Swapping side chains on a minibinder for the acyltransferase MbtK

The target is the lysine N-acyltransferase MbtK from an unclassified Streptomyces, possibly just one domain of the protein. The site is a patch of helix and neighbouring loops where hydrophobic and charged side chains lie close together.

Target sequence: MRTMTAGIGALTLRPLDPLTDAELVHGWLTHPRATGPERALRLVDVERACMRTAADPHRAAFLGLHDGVPAFLVETSVTAHREAPGGHPAEPGDLGLRFTLAPDAPAGRGFAGAALTATLAHLFADPAVRRIVAAPRPGDPAGPALHAALGFVPASGRAGEGAPPRLCTRERFEEAVFA

Starting minibinder, 66 residues: DRYEALRAIMERAIEAHRALVARPGSPDRELTLERLELLLEMFDYFYERGDPRADAAFRHFPDVLR

Co-folded model of the target and the binder:
């Protein structure tokens, strides 16, 4: 368990339980202020996705807790087993990351920064994880500035059609935290 | 034996609900059927692995029926 105490409160992660957490996640994705295609998801669609993640040895999901209350969702995938055409070259030790805040999470970049920091610290605790890959996503609560502050850099440095994924090595993350 | 007994209870509930879905006018019944079938799939998955969430999946059936 990893705890952040810099005025934000305690942040911890636990594995998502596909049986009991799907209703909560569904509520987040279909929240009245949500505007993406996920707003149309049925509860059973979320339940099935959570079960498929639990059954897949190359995927994981964690619920982020703020003082014991669910506040963010972390989804990971081993990118070496993903289809690569049009993407950056995958390397051993790459772990894809999708980071989602609850709609009622504390506003502002402070909470998102603390949550993402706790997430990276948790993921890098596994020595097999060498580099975090964050694909660009509309409405990503961790914008480019927050990513850069935590050691992410754009893959290949190109800004062509579509934004490139951002990459963060363990070493870059550690340097950013101790800066 | 315990597996067979619990599974049979869930299957009977699913079959009863399929009969309700065959009646016109309720997309909620179709959704409920999909959720019950998923719970049975979860029950089988967890039971095969000795995971106590198998029992939790069985106990969750009444919540889906509501």
């Amino acid at each position: 368990m990893r705890t952040m105490t810099a005025g934000i409160g305690a942040l911890t992660l636990r594995p998502l339980d596909p049986l009991t957490d799907a209703e909560l996640v569904h509520g987040w994705l279909t929240h009245p202020r949500a505007t993406g295609p996920e707003r149309a998801l049925r509860l059973v669609d979320v339940e099935r996705a959570c079960m498929r993640t639990a059954a897949d040895p190359h995927r994981a999901a964690f619920l982020g807790l703020h003082d014991g209350v669910p506040a963010f969702l972390v989804e990971t995938s081993v990118t070496a087993h993903r289809e690569a055409p049009g993407g950056h070259p995958a390397e051993p030790g790459d772990l894809g990351l999708r980071f989602t805040l609850a709609p009622d999470a504390p506003a502002g970049r402070g909470f998102a920064g603390a949550a993402l920091t706790a997430t990276l610290a948790h993921l890098f605790a596994d020595p097999a994880v060498r580099r975090i890959v964050a694909a660009p996503r509309p409405g990503d609560p961790a914008g480019p500035a927050l990513h850069a502050a935590l050691g992410f850099v754009p893959a290949s440095g190109r800004a062509g059609e579509g934004a490139p994924p951002r990459l963060c090595t363990r070493e870059r993350f550690e340097e950013a935290v101790f800066a | 034996d315990r597996y067979e007994a619990l599974r049979a209870i869930m299957e009977r509930a699913i079959e009863a609900h399929r009969a309700l879905v065959a009646r016109p006018g309720s997309p909620d019944r179709e959704l409920t059927l999909e959720r019950l079938e998923l719970l049975l799939e979860m029950f089988d998955y967890f039971y095969e692995r000795g995971d106590p969430r198998a029992d939790a999946a069985f106990r969750h059936f009444p919540d889906v029926l509501r």

On the target, the helical part of the site includes E23, L43, V44, E47, R48, M51 and A55, while loops supply D17, P18, L19 and R42. The binder faces them with its second and third helices. Each mutant carries one or two swaps and is compared with the current lead, the best design up to that point. The structures and binding effects described here may be plausible, but all are computed rather than measured.

The first mutant is L31E, in the binder's second helix, where leucine rests against target V44. For binding to the target, the swap is predicted to be highly beneficial. The glutamate still touches V44, reaches target R42, and forms hydrogen bonds to the backbone of target L43 and V44. These residues begin a helix, where exposed backbone NH groups make good partners for a carboxylate, which probably explains the gain. This mutant becomes the current lead.

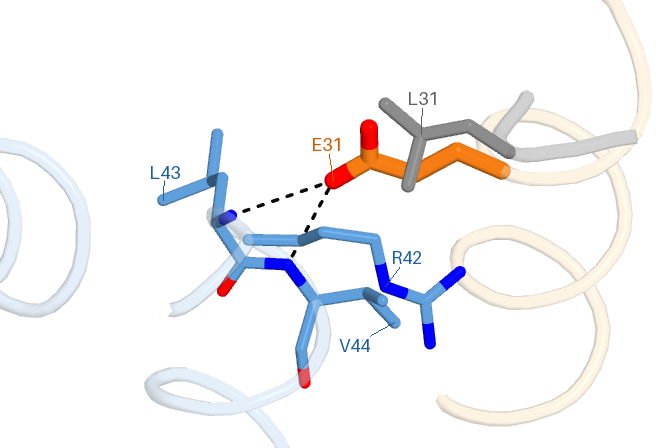
Binder swap L31E, with the old side chain in gray, the new one in orange, and target R42, L43 and V44 in blue. In every panel, a dashed line is a polar contact in that particular model; only those that persist from model to model count as bonds in the text.

Next, E31M is paired with L38Q. Binder E31 holds the backbone bonds just described, and L38, two turns along the helix, lies against target E47, R48 and M51. The expected effect on affinity is strongly detrimental. M31 touches only V44, while Q38 hydrogen-bonds to R48 but gives up E47 and M51. Lost backbone bonding and lost hydrophobic contact could each contribute, and the lead stays as it is.

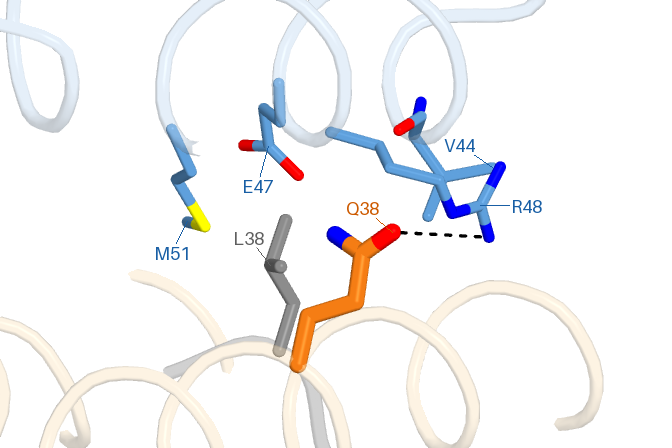
Binder swap L38Q beside target V44, E47, R48 and M51.

E31R with L38I replaces the same backbone-bonding glutamate and the same leucine over target E47, R48 and M51. The prediction is a much worse binder. No reliable bound arrangement emerges, so there are no new contacts to read. Arginine may be repelled near target R42, and isoleucine, branched close to its backbone, may fit less well than leucine, but neither effect is isolated.

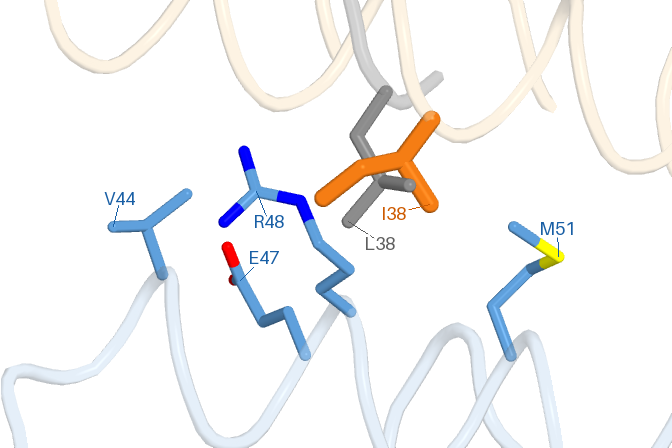
Binder swap L38I with target V44, E47, R48 and M51.

In the binder's third helix, A56L enlarges an alanine that only grazes target L19. Introduced into the current lead, it produces essentially no net change in predicted binding. The leucine does settle against L19, but this added hydrophobic contact apparently offers little by itself. The swap is not kept.

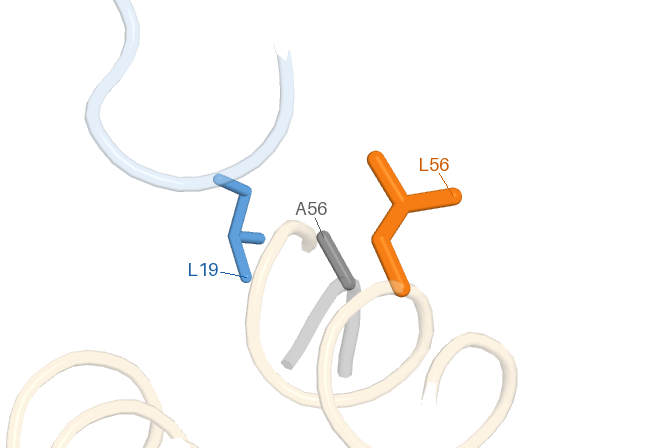
Binder swap A56L next to target L19.

Y45P replaces a second-helix tyrosine that touches target A55 and hydrogen-bonds to its backbone. In the prediction, it appears to compromise binding severely. Proline makes no lasting contact with the target, and the binder sits differently. Besides removing the ring and its hydroxyl, proline lacks the backbone NH that a helix normally uses, so it may also distort the binder.

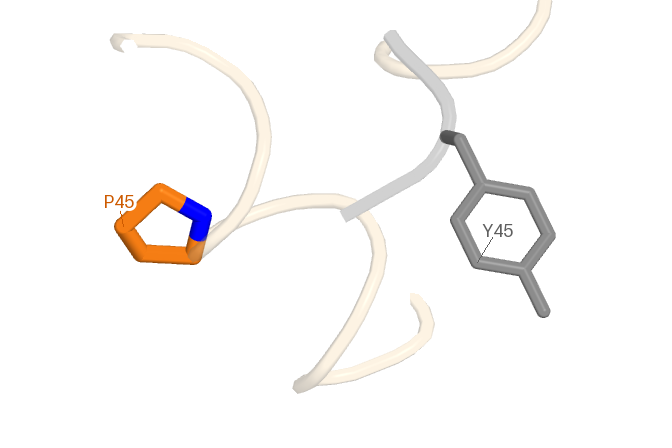
Binder swap Y45P, with the old binder laid onto the new pose and no target residue near enough to draw.

Another mutant combines L38E and Y45W, changing the leucine against target E47, R48 and M51 and the tyrosine at target A55. According to the structural model, the pair greatly decreases binding. The binder cannot be placed with confidence. A carboxylate beside target E47 is a plausible liability, and tryptophan lacks the tyrosine's hydroxyl, though their shares in the loss are unknown.

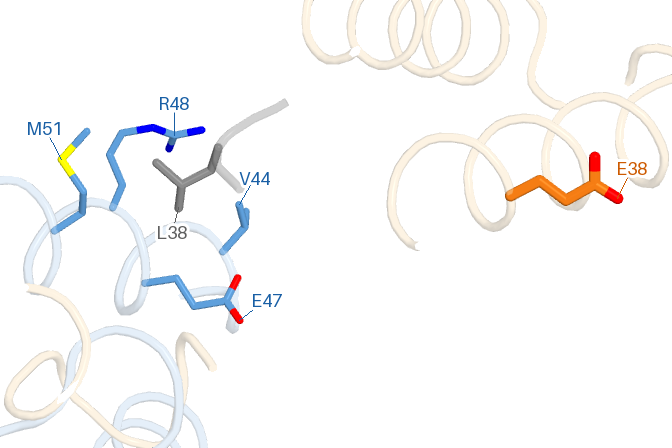
Binder swap L38E, with the mutant laid onto the earlier design's pose, near target V44, E47, R48 and M51.

A56R and H60K change two third-helix residues that each just brush target L19. For binding to the target, the pair is predicted to be beneficial. R56 lies along L19 and forms a salt bridge with target D17, while K60 hydrogen-bonds to the L19 backbone and pairs with target E23. Since leucine at 56 also reaches L19 to no benefit, the new polar contacts are the likelier source of the gain, although neither swap can take the credit alone. Both join E31 in the current lead.

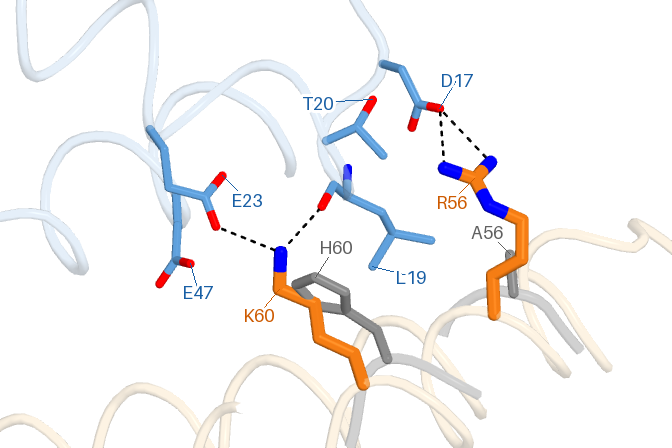
Binder swaps A56R and H60K with target D17, L19, T20, E23 and E47.

E31A trims the glutamate that meets target R42, L43 and V44 down to a methyl group. The expected effect on affinity is strongly detrimental. Alanine has no consistent contact with the target, and a new contact between binder F46 and target L19 does not compensate. As a single swap, this is direct support for the importance of the E31 side chain in the model.

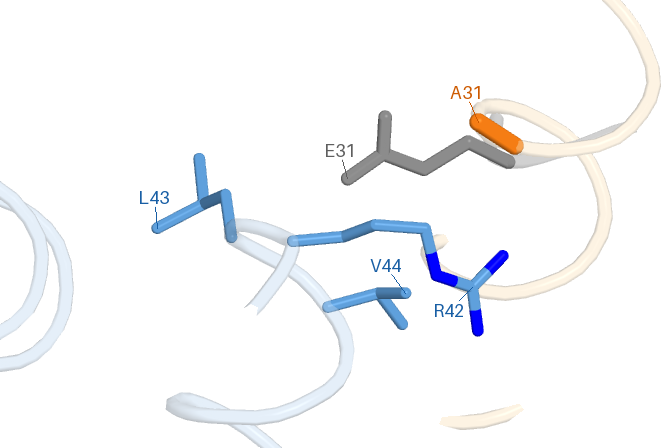
Binder swap E31A beside target R42, L43 and V44.

E34V comes together with L38Q. Binder E34, in the second helix, forms salt bridges with target R42 and R48 and touches V44, while L38 covers target E47, R48 and M51. The computed result is a far worse binder, for which no dependable pose is found. Valine cannot pair with the arginines, and glutamine makes a hydrophobic position polar, so either could be responsible.

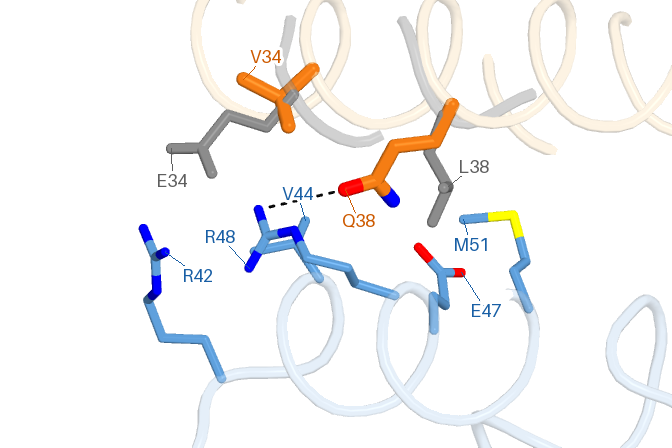
Binder swaps L38Q and E34V with target R42, V44, E47, R48 and M51.

E31R with K60V alters both contacting helices. Binder E31 bonds to the backbone of target L43 and V44, and K60 engages target E23 and the L19 backbone. Introduced into the current lead, the pair produces a large loss in predicted binding. The modelled placement is too uncertain to interpret. Neither replacement preserves the original charge, and the loss is consistent with every earlier mutant that gives up E31.

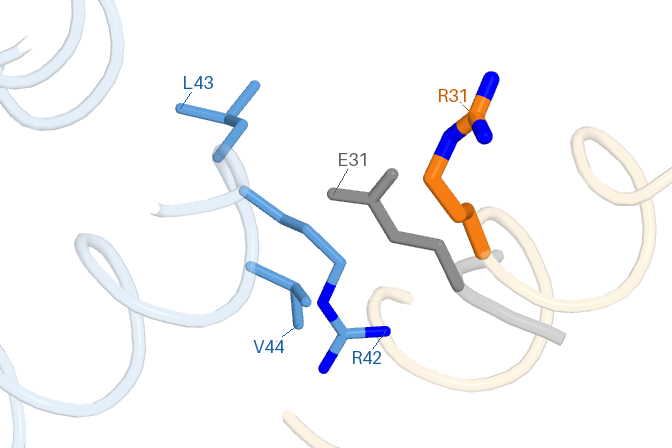
Binder swap E31R near target R42, L43 and V44.

Y45V and F46V exchange neighbouring rings in the second helix for valines. In the current lead, Y45 contacts target M51 and A55, while F46 only skims target P18, L19 and M51. In the prediction, the pair appears to compromise binding badly. V45 hardly reaches A55, and V46 holds no stable contact. Farther away, binder E31 loses its backbone bonds and R35 loses touch with target L43. Valine may be too short here, and its low preference for helices may help explain the distant changes.

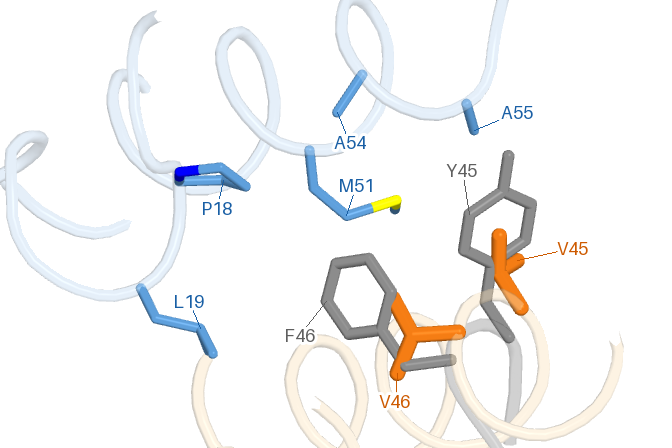
Binder swaps Y45V and F46V with target P18, L19, M51, A54 and A55.

R35F replaces a second-helix arginine that stretches across target L43, V44 and E47 and forms a salt bridge with E47. According to the structural model, it sharply decreases binding. The ring still meets V44 and E47 but cannot pair with a charge. The bonds from binder E31 to the target's L43 backbone and from K60 to its L19 backbone also disappear. This suggests that the arginine helps seat the binder in a way that bulk alone cannot.

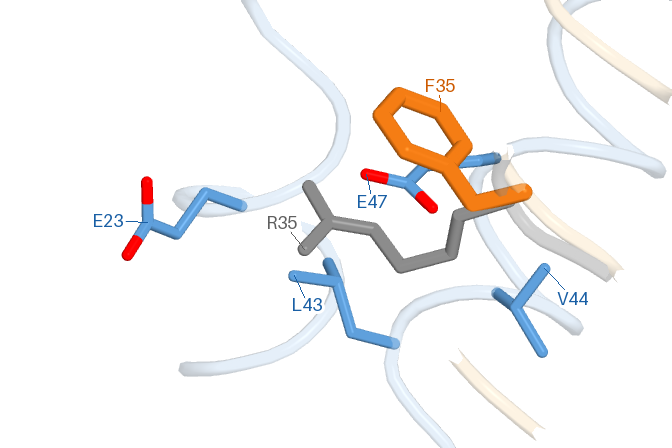
Binder swap R35F among target E23, L43, V44 and E47.

M42Y and F46W lie one turn apart in the second helix. M42 contacts target L19 and M51, and F46 sits at the edge of contact with target P18, L19 and M51. For binding to the target, the pair is predicted to be beneficial. Y42 rests on M51, and W46 covers P18 and L19. Binder Y45 trades its M51 contact for a bond to the target's A55 backbone, and K60 closes against L19, while E31 loses touch with target R42 and binder A57 with L19. The larger rings probably fill this hydrophobic patch better, though their separate contributions are unknown. Both are carried into the current lead.

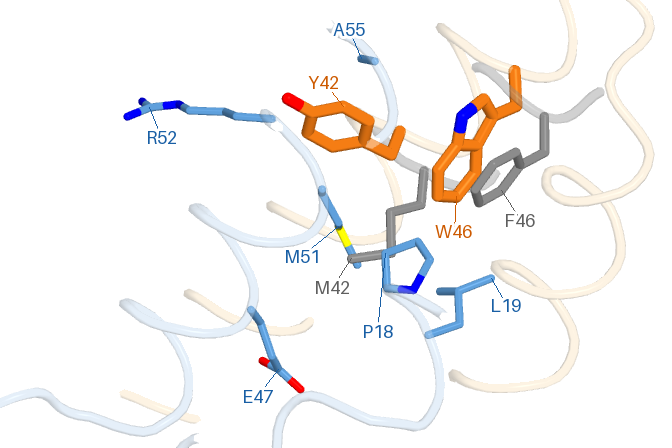
Binder swaps M42Y and F46W with target P18, L19, E47, M51, R52 and A55.

E34M is then paired with R35K. Binder E34 bridges to target R42 and R48, and R35 now bridges to target E23 as well as E47, while lying over L43 and V44. The expected effect on affinity is strongly detrimental. Both new side chains touch only V44. Binder E31 loses its backbone bonds and W46 leaves target P18, and a new salt bridge from binder E41 to target R52 does not make up the difference. The broken charge network is the likely cause. Lysine keeps the positive charge, yet in this mutant it does not reproduce arginine's pairings.

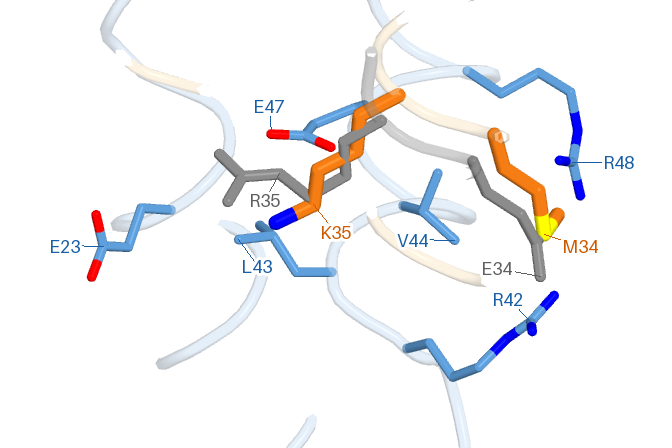
Binder swaps R35K and E34M with target E23, R42, L43, V44, E47 and R48.

W46F with K60R changes the tryptophan over target P18 and L19 and the lysine that engages target L19 and E23. The prediction is a much worse binder. F46 makes no persistent contact, and R60 keeps the L19 backbone bond but neither the close fit against L19 nor the E23 salt bridge. Binder Y42 gains a bond to the backbone of target R52, evidently too little to compensate. Ring size and the shape of the charged group may both matter, even in swaps this conservative.

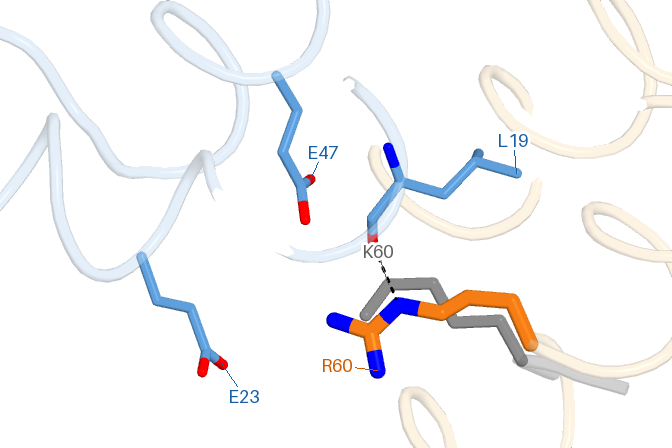
Binder swap K60R beside target L19, E23 and E47.

E34K and R35I replace the glutamate paired with target R42 and R48 and the arginine paired with target E23 and E47. Introduced into the current lead, they produce a large loss in predicted binding. No trustworthy complex results. Lysine would face like charges and isoleucine offers the glutamates no partner, so poor charge matching is a reasonable inference.

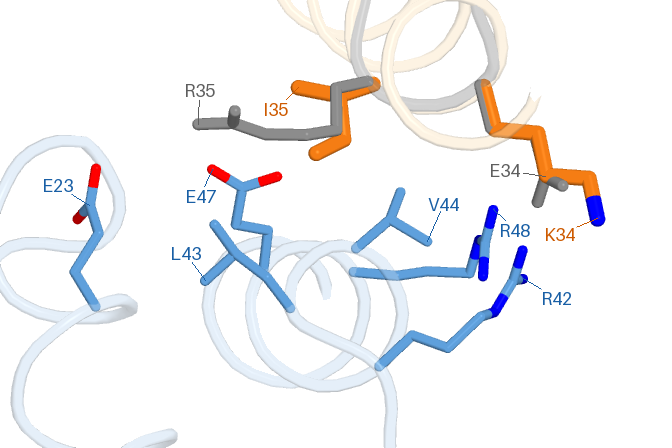
Binder swaps R35I and E34K, with the mutant laid onto the earlier design's pose, near target E23, R42, L43, V44, E47 and R48.

The best design overall carries L31E, M42Y, F46W, A56R and H60K. It is predicted to bind far better than the starting minibinder, and its interface is modelled with confidence.

Final sequence: DRYEALRAIMERAIEAHRALVARPGSPDREETLERLELLLEYFDYWYERGDPRADRAFRKFPDVLR

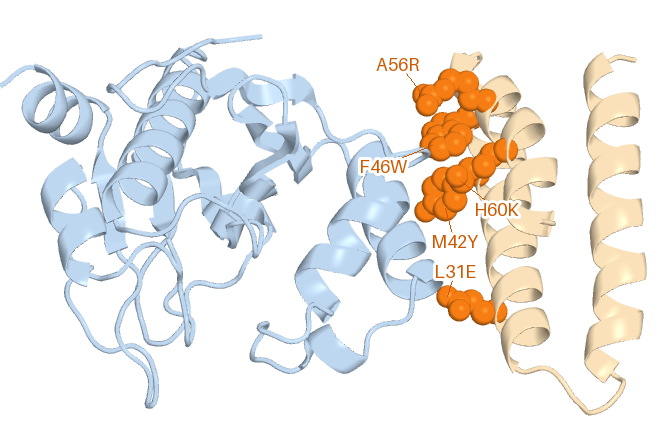
The whole final complex, with the target in pale blue, the binder in pale orange, and side chains that differ from the start as orange spheres.

Against this target, the predictions favor a second helix with a charged stretch followed by a hydrophobic one. The clearest preference is for glutamate at binder position 31, bonding to the backbone of target L43 and V44. Beside it, binder E34 pairs with target R42 and R48, and binder R35 with target E23 and E47. Farther along, the favored residues are leucine at 38 against target E47, R48 and M51, tyrosines at 42 and 45 against M51 and A55 respectively, and tryptophan at 46 over P18 and L19. On the third helix, long basic side chains suit the site: binder R53, R56 and K60 gather around target L19, with R56 reaching D17 and K60 reaching E23. The preferences at 34, 38, 42, 46 and 60, and for arginine at 56, rest on paired swaps and are less certain individually, and R53 is never varied.

The predictions disfavor removing or reversing the charges at binder positions 31, 34 and 35, making position 38 polar or beta-branched, shrinking the rings at 45 and 46, and placing proline at 45. They give no reward for hydrophobic contact alone at 56, and they favor side chains that match the neighbouring target residues in both reach and chemistry.